The target is the arsenic resistance N-acetyltransferase ArsN2 from Nitrogeniibacter aestuarii.

Target sequence: MTTRRISALANLDEACRMLAAEGLPTEDLTGANPPAMFGLFEGEALVGAVGLEAHPPFGLLRSLVVASDHRGRGLAQALIQFIEREAAQAGIRRIYLLTTSAQGFFESVGYCVSLRETAPAAITRTAQFAGLCPASATLMMRAVD

Starting minibinder: DPDDEPVAFIVEFDSPDELREFYERLVGEPLDDDNISEPREISPDITADITANFDGDDPVSLTIIVRARGGEEPTIDPDGRFLYQ

The two are predicted to dock like this:
Amino acid sequence: MTTRRISALANLDEACRMLAAEGLPTEDLTGANPPAMFGLFEGEALVGAVGLEAHPPFGLLRSLVVASDHRGRGLAQALIQFIEREAAQAGIRRIYLLTTSAQGFFESVGYCVSLRETAPAAITRTAQFAGLCPASATLMMRAVD
Amino acid sequence: DPDDEPVAFIVEFDSPDELREFYERLVGEPLDDDNISEPREISPDITADITANFDGDDPVSLTIIVRARGGEEPTIDPDGRFLYQ
């Protein structure tokens, strides 16, 4: 039996290094409207992270990463499951994300491609949507209960 | 409420039988065919939302989302008990 823990991140330094190593944006994690950030831990070691920007009834899933030596074990799916339940608790009914390379993975966990012109203003005004993610990134969405 | 901060546990098992035994100890009833559970009050201070993850027909891991009062981060032992400081 192997146990890993997901909990809120108080210190973002290690998560930022992990995100930067994967080419993911980190500059808005400590700004005026930071996302809620959660870490995946094996003992005391950080092995993944995920963020949620809450804009009820909408949410933006972002900053999803799993350490390269921990991939292929369903850990990214578990981080997404956690975020979806936290989003629901916060009154979020739809979660959006932007991806350049992981569309197939997000489809496998229940997300669908969404047209950018259908995105609500709360999502299009985010730093991720407006500039930090490439214009070529695919918008995806899932309804949550 | 800062005292109601969630923690999740991802528990991997060596066999479906080990998983089913652990689930029954934790929940008090057997795992059925569904991989989605409702949130449950494990104790007056603990609510848990438990999902079984499958590889084909075999359950291989549990994701356990816990809300515990008091601001302390609970741990889960091999017997399916939540431990506090």

All structures here are predicted, and every effect on binding is judged from those models rather than measured.

What happens when the binder has phenylalanine in place of Asn53 and glutamate in place of Pro78? The mutant is predicted to bind better and becomes the incumbent, the design to beat. On the binder's third strand, position 53 trades a hydrogen bond with target Gln81 for packing against Gln77 in the same helix. Loop position 78 still touches target Met1, and binder Glu12 gains a salt bridge to target Arg73. Either edit could be responsible.

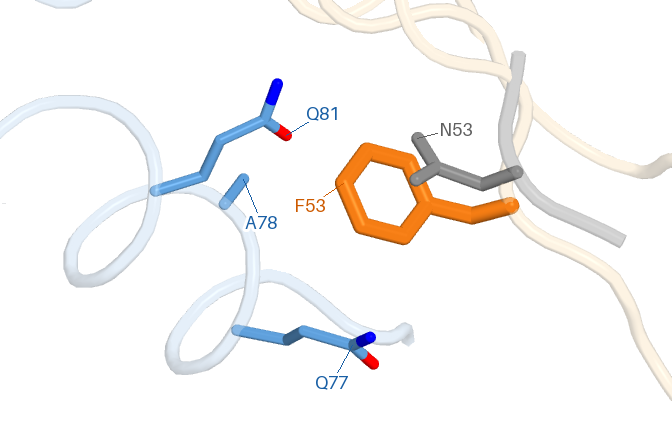
Phenylalanine in place of Asn53 near target Gln77, Ala78 and Gln81, with the old side chain gray, the new one orange and target residues blue. Throughout, dashed lines are the polar contacts of just the one model drawn; the text counts only contacts that most of the models share.

What about lysine in place of Glu5, with asparagine back in place of Phe53? The mutant ranks about the same, so the incumbent stays. Lys5, on the first strand, loses contact with target Ala8, and Asn53 only grazes target Gln81. Binder Thr63 regains a hydrogen bond to Gln81, which may compensate for the missing ring.

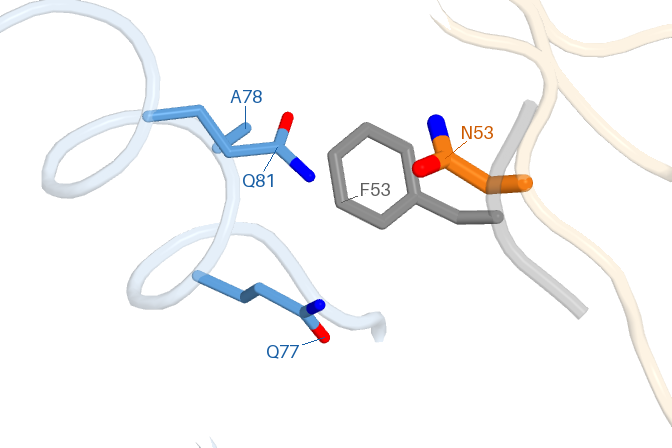
Asparagine in place of Phe53, with target Gln77, Ala78 and Gln81.

How does the binder fare with leucine in place of Val7, glutamine in place of Ala8 and glutamate in place of Asp77? It ranks far worse, and the model cannot place it reliably. In the incumbent, Ala8 pairs its backbone with target Ile6 and nestles against Ile6 and Phe82, while Val7 touches target Arg5. Glutamine may be too large and polar for position 8, though the edits cannot be separated.

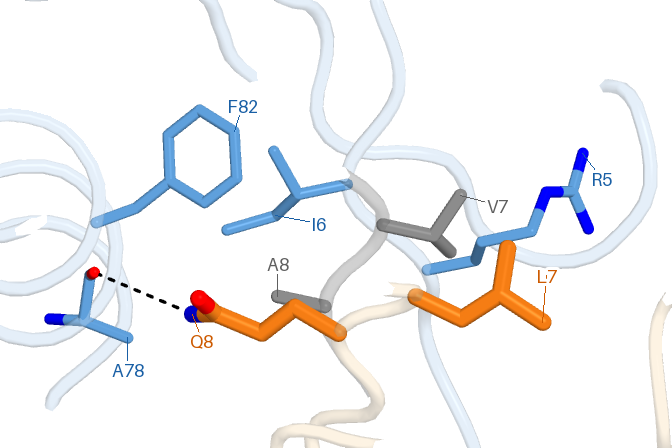
Glutamine in place of Ala8 and leucine in place of Val7, with target Arg5, Ile6, Ala78 and Phe82.

What does leucine in place of Pro6 do? This mutant is expected to be a stronger binder and takes over as incumbent. Proline, on the first strand, touches target Phe82 and Glu86; leucine keeps both and reaches Arg85 and Gln89. The longer nonpolar side chain probably covers this helix more fully, even though binder Arg67 loses its salt bridge to Glu86.

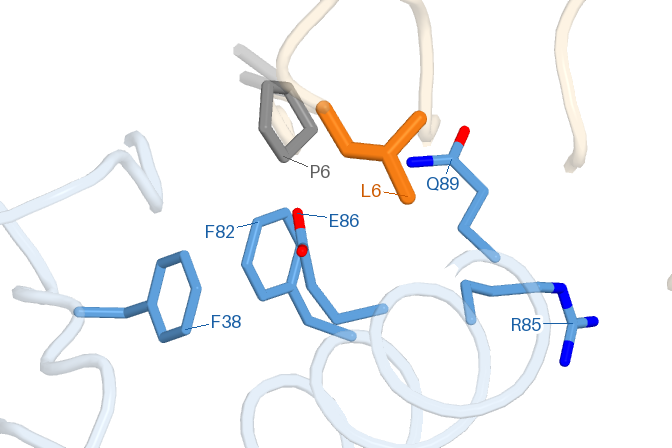
Leucine in place of Pro6, with target Phe38, Phe82, Arg85, Glu86 and Gln89.

And tyrosine in place of Glu73, in a binder loop? The ranking hardly moves, and the edit is not kept. Glutamate forms a salt bridge with target Arg5, which tyrosine merely brushes. That charge pair seems to contribute little.

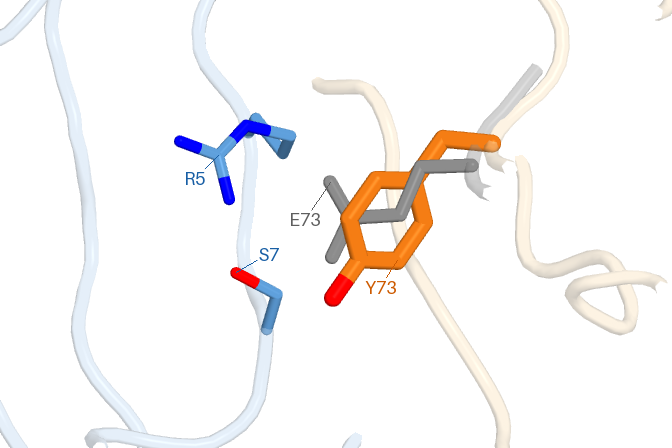
Tyrosine in place of Glu73, with target Arg5 and Ser7.

What comes of isoleucine in place of Glu5, valine in place of Ile10 and leucine in place of Thr63? Predicted binding improves, and all three enter the incumbent. Ile5 makes no lasting contact. Val10 keeps the backbone bond to target Arg4 and contacts with Ile6 and Ala78, but no longer reaches Leu75. On the fourth strand, position 63 shifts from target Ala78 to Gln81 and Phe82, and binder Phe53 now also meets Ala78 and Gln81. Better nonpolar coverage of the helix is a plausible reason, with no single edit isolated.

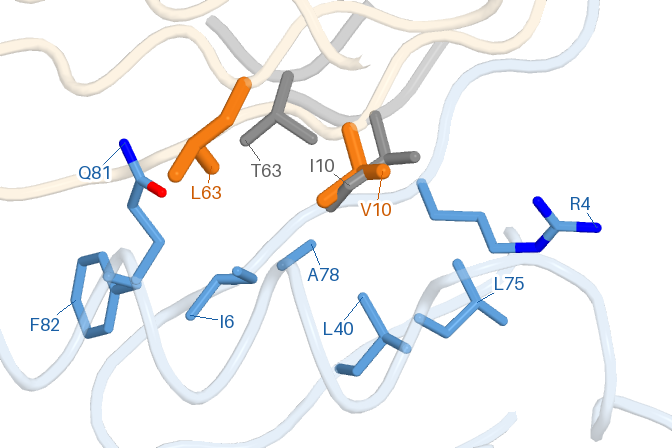
Valine in place of Ile10 and leucine in place of Thr63, with target Arg4, Ile6, Leu40, Leu75, Ala78, Gln81 and Phe82.

What follows from leucine in place of Ile36 and threonine in place of Glu73? The mutant ranks level with the incumbent, which stands. Loop position 36 has no regular contact with the target in either form. Thr73 gives up the salt bridge to target Arg5, again at no apparent cost.

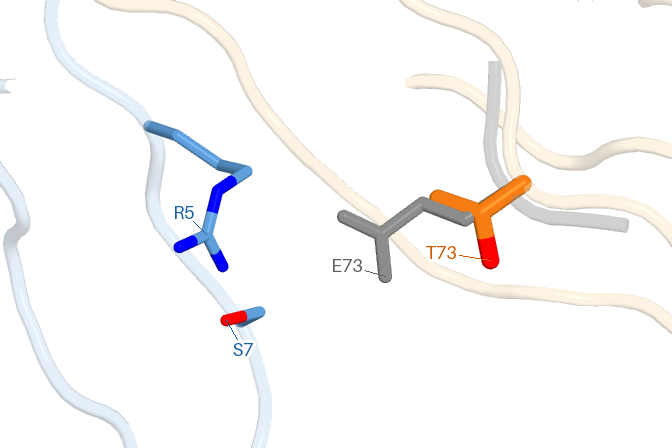
Threonine in place of Glu73, with target Arg5 and Ser7.

How about glutamate in place of Asp58 and valine in place of Ile76? A weaker binder is expected, so neither is kept. Position 58, on the fourth strand, has no persistent target contact before or after, and position 76, on the fifth, loses only a faint touch on target Thr3. The contacts do not explain the drop.

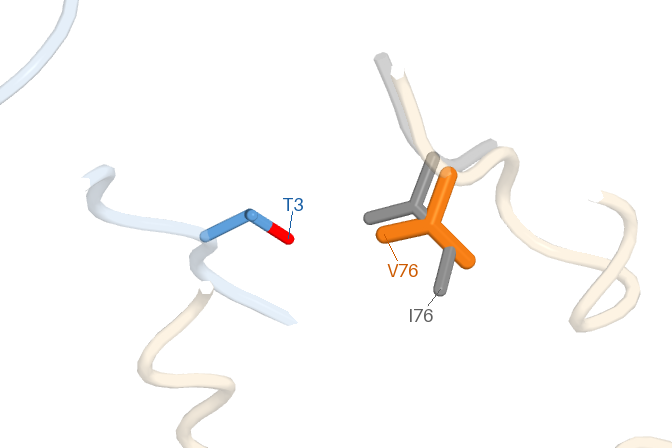
Valine in place of Ile76, with target Thr3.

What if the binder has glutamate in place of Asp49 and threonine in place of Glu73? It is predicted to bind worse. Glu49, on the third strand, keeps the salt bridge to target Arg85 and adds a hydrogen bond to Gln81. However, binder Phe53 loses target Gln81, Leu63 loses Phe82 and Arg67 loses its bridge to Glu86. Since Thr73 was tolerated earlier, the longer acid may be unsettling its neighbors.

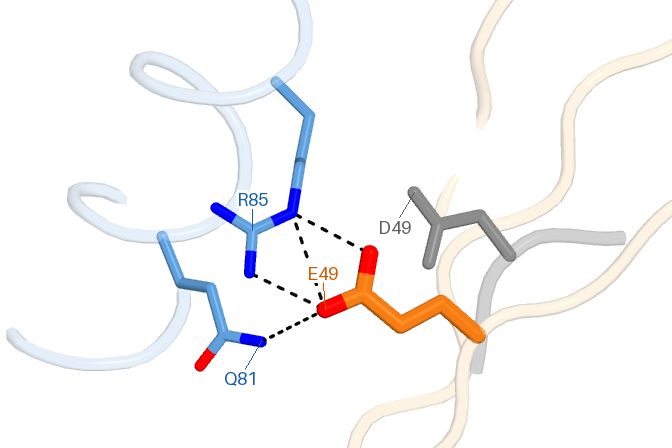
Glutamate in place of Asp49, with target Gln81 and Arg85.

What is the effect of glutamate in place of Asp49, proline in place of Gly56 and glutamate in place of Asp58? The mutant ranks about even and is not adopted. Glu49 still pairs with target Arg85, and Pro56 makes no stable contact. Glu58 now reaches target Gly72, Arg73 and the backbone of Gly74, while binder Val10 leaves target Ile6 and Ala78 for Leu75. Gains and losses may cancel, so Glu49 does not always bring a penalty.

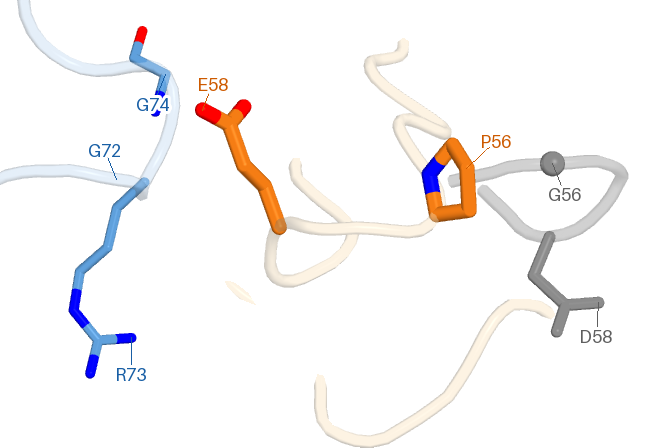
Glutamate in place of Asp58 and proline in place of Gly56, with target Gly72, Arg73 and Gly74 and the old binder overlaid on the new pose.

What about tyrosine in place of both Asp49 and Glu73? This mutant ranks worse. Tyr49 lies against target Arg85 but cannot form a salt bridge, and Tyr73 loses target Arg5. Tyrosine at 73 alone made little difference in an earlier incumbent, so suspicion falls on position 49.

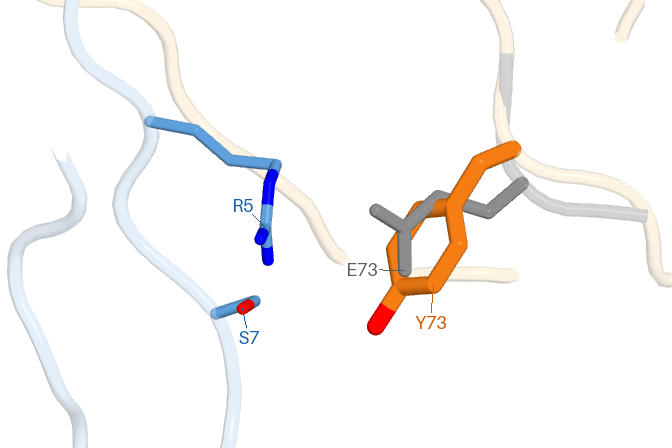
Tyrosine in place of Glu73, with target Arg5 and Ser7.

How do proline in place of Asp77 and aspartate in place of Glu78 play out? The prediction is for weaker binding. Position 77 skims target Met1 either way, while the shorter Asp78 retains only a trace of glutamate's contact with it. Proline might also strain the fifth strand, but the contacts offer little explanation.

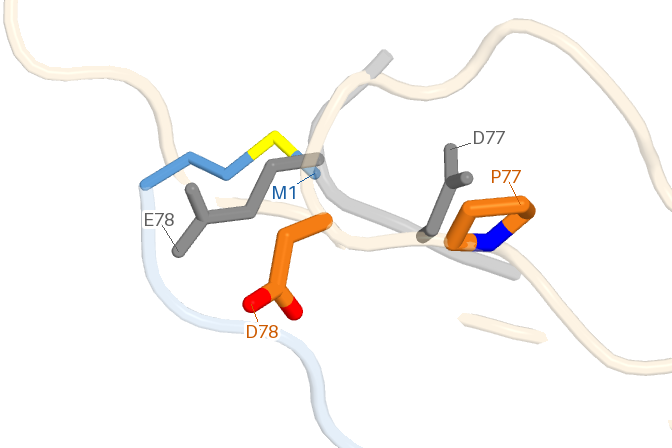
Aspartate in place of Glu78 and proline in place of Asp77, with target Met1.

What results from glutamate in place of Asp49, asparagine in place of Phe53 and isoleucine in place of Gly70? The mutant is expected to be a much weaker binder. Glu49 holds target Arg85, and loop residue Ile70 finds no partner. Asn53 hydrogen-bonds to target Gln81 but gives up the ring's packing across Gln77, Ala78 and Gln81, and binder Glu12 loses target Arg73. The ring may matter more now than when it was first removed, though the other edits could share the blame.

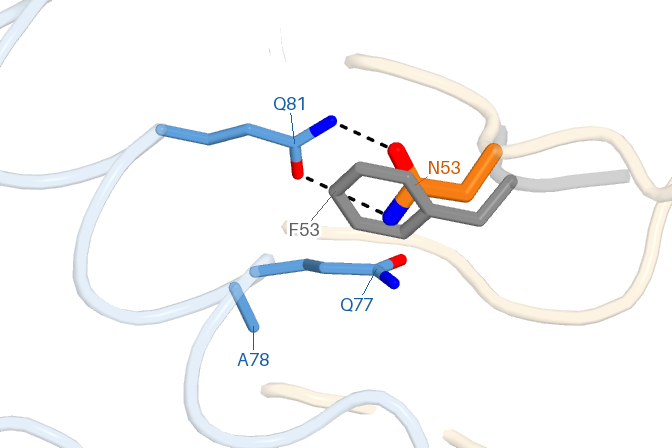
Asparagine in place of Phe53, with target Gln77, Ala78 and Gln81.

And aspartate in place of Glu12, phenylalanine in place of Ile65 and lysine in place of Glu73? Predicted binding is far worse. The shorter Asp12 keeps its salt bridge to target Arg4 but loses the one to Arg73. Phe65 touches target Phe82 and Arg85 as isoleucine did, yet binder Leu6 loses Phe82 and Glu86, perhaps through crowding. Lys73 brings a positive charge close to target Arg5. Any of these could contribute.

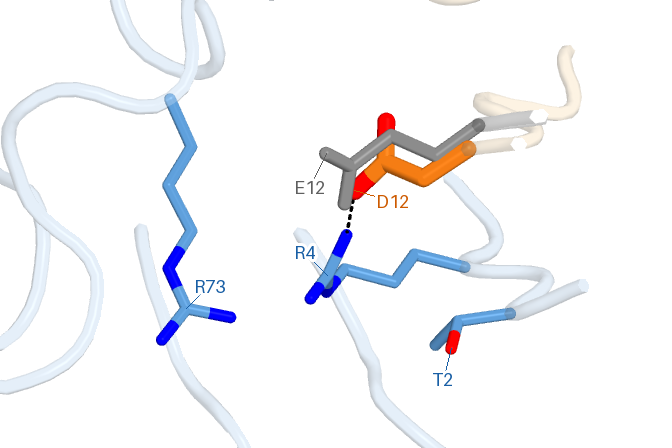
Aspartate in place of Glu12, with target Thr2, Arg4 and Arg73.

What happens with glutamate in place of Ala8 and glutamine in place of Asp77? The mutant ranks much worse, with no trustworthy model of the complex. Asp77 scarcely touches the target, so the likelier cause is a charged side chain forced against target Ile6 and Phe82. Both mutants with a larger polar residue at 8 suffer alike, although both also alter position 77.

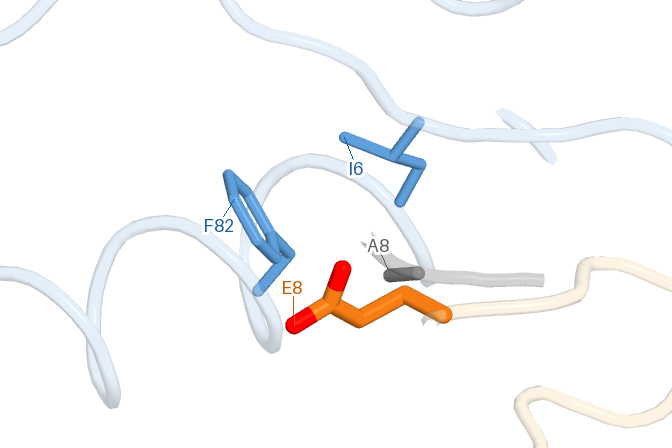
Glutamate in place of Ala8, with target Ile6 and Phe82.

How does the binder do with glutamate in place of both Asp49 and Asp58, plus isoleucine in place of Gly70? It is predicted to bind worse. Glu49 engages target Arg85 and Gln81, binder Phe53 again loses Gln81, and positions 58 and 70 make no lasting contact. The drop is smaller than when Glu49 and Ile70 came with Asn53, which hints that the ring helps.

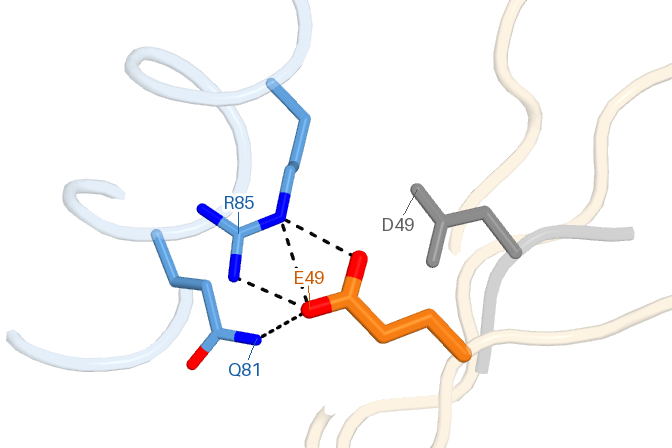
Glutamate in place of Asp49, with target Gln81 and Arg85.

What does valine in place of Phe9 do? A far weaker binder is predicted. Phenylalanine, in the middle of the first strand, spans target Thr3 and Arg5, whereas valine reaches only Thr3. Binder Val7 also loses Arg5, and Leu6 loses target Phe82 and Glu86. This single edit suggests that the large ring steadies the whole strand.

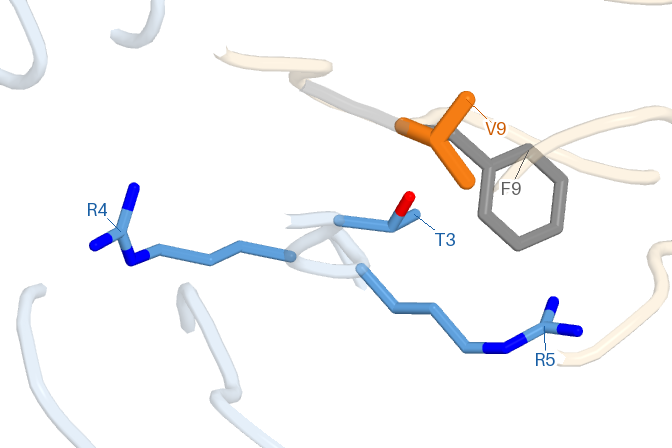
Valine in place of Phe9, with target Thr3, Arg4 and Arg5.

What about leucine in place of Val11, valine in place of Glu12 and glutamine in place of Leu63? The mutant ranks worse. Leu11 adds target Thr3 to its contact with Met1, but binder Phe9 loses Thr3 and Arg5. Val12 keeps the backbone bond to target Thr2 while forfeiting both salt bridges. Gln63 hydrogen-bonds to target Ala78 and Gln81 and leaves Phe82. The new contacts apparently fail to repay these losses.

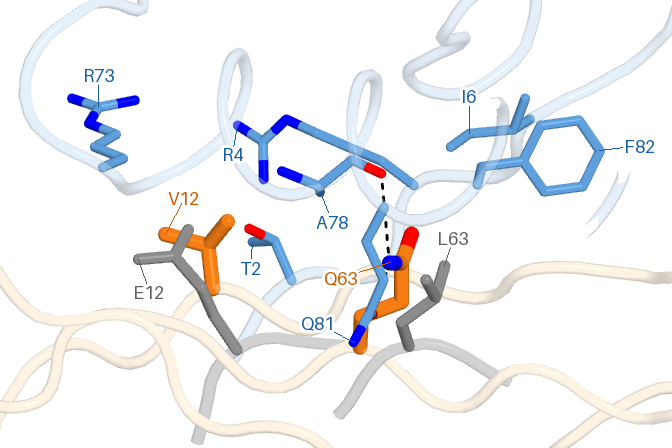
Valine in place of Glu12 and glutamine in place of Leu63, with target Thr2, Arg4, Ile6, Arg73, Ala78, Gln81 and Phe82.

The best design is the incumbent carrying Ile5, Leu6, Val10, Phe53, Leu63 and Glu78. It ranks far better than the start, and its interface is predicted with confidence.

Final sequence: DPDDILVAFVVEFDSPDELREFYERLVGEPLDDDNISEPREISPDITADITAFFDGDDPVSLLIIVRARGGEEPTIDEDGRFLYQ

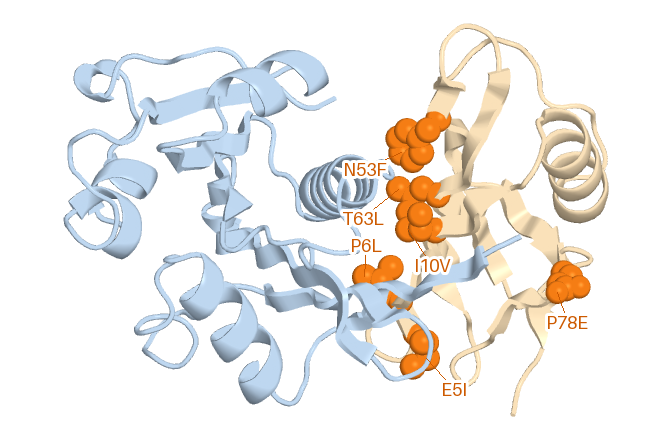
The final complex, with the target pale blue, the binder pale orange and side chains that differ from the start as orange spheres.

The predictions favor a binder strand whose positions 8, 10 and 12 pair with the backbone of target Ile6, Arg4 and Thr2. They favor a large ring at 9, across target Thr3 and Arg5, and leucine at 6, against target Phe82 and Glu86. On evidence from combined edits, they also favor a small residue at 8, nonpolar side chains at 53, 63 and 65 along the target helix, glutamate at 12 for target Arg4 and Arg73, and aspartate at 49 for target Arg85. Binder position 73 tolerates neutral replacements. The models argue against shrinking Phe9 and, less directly, against polar bulk at 8, removing the acids at 12 and 49, or putting positive charge beside target Arg5.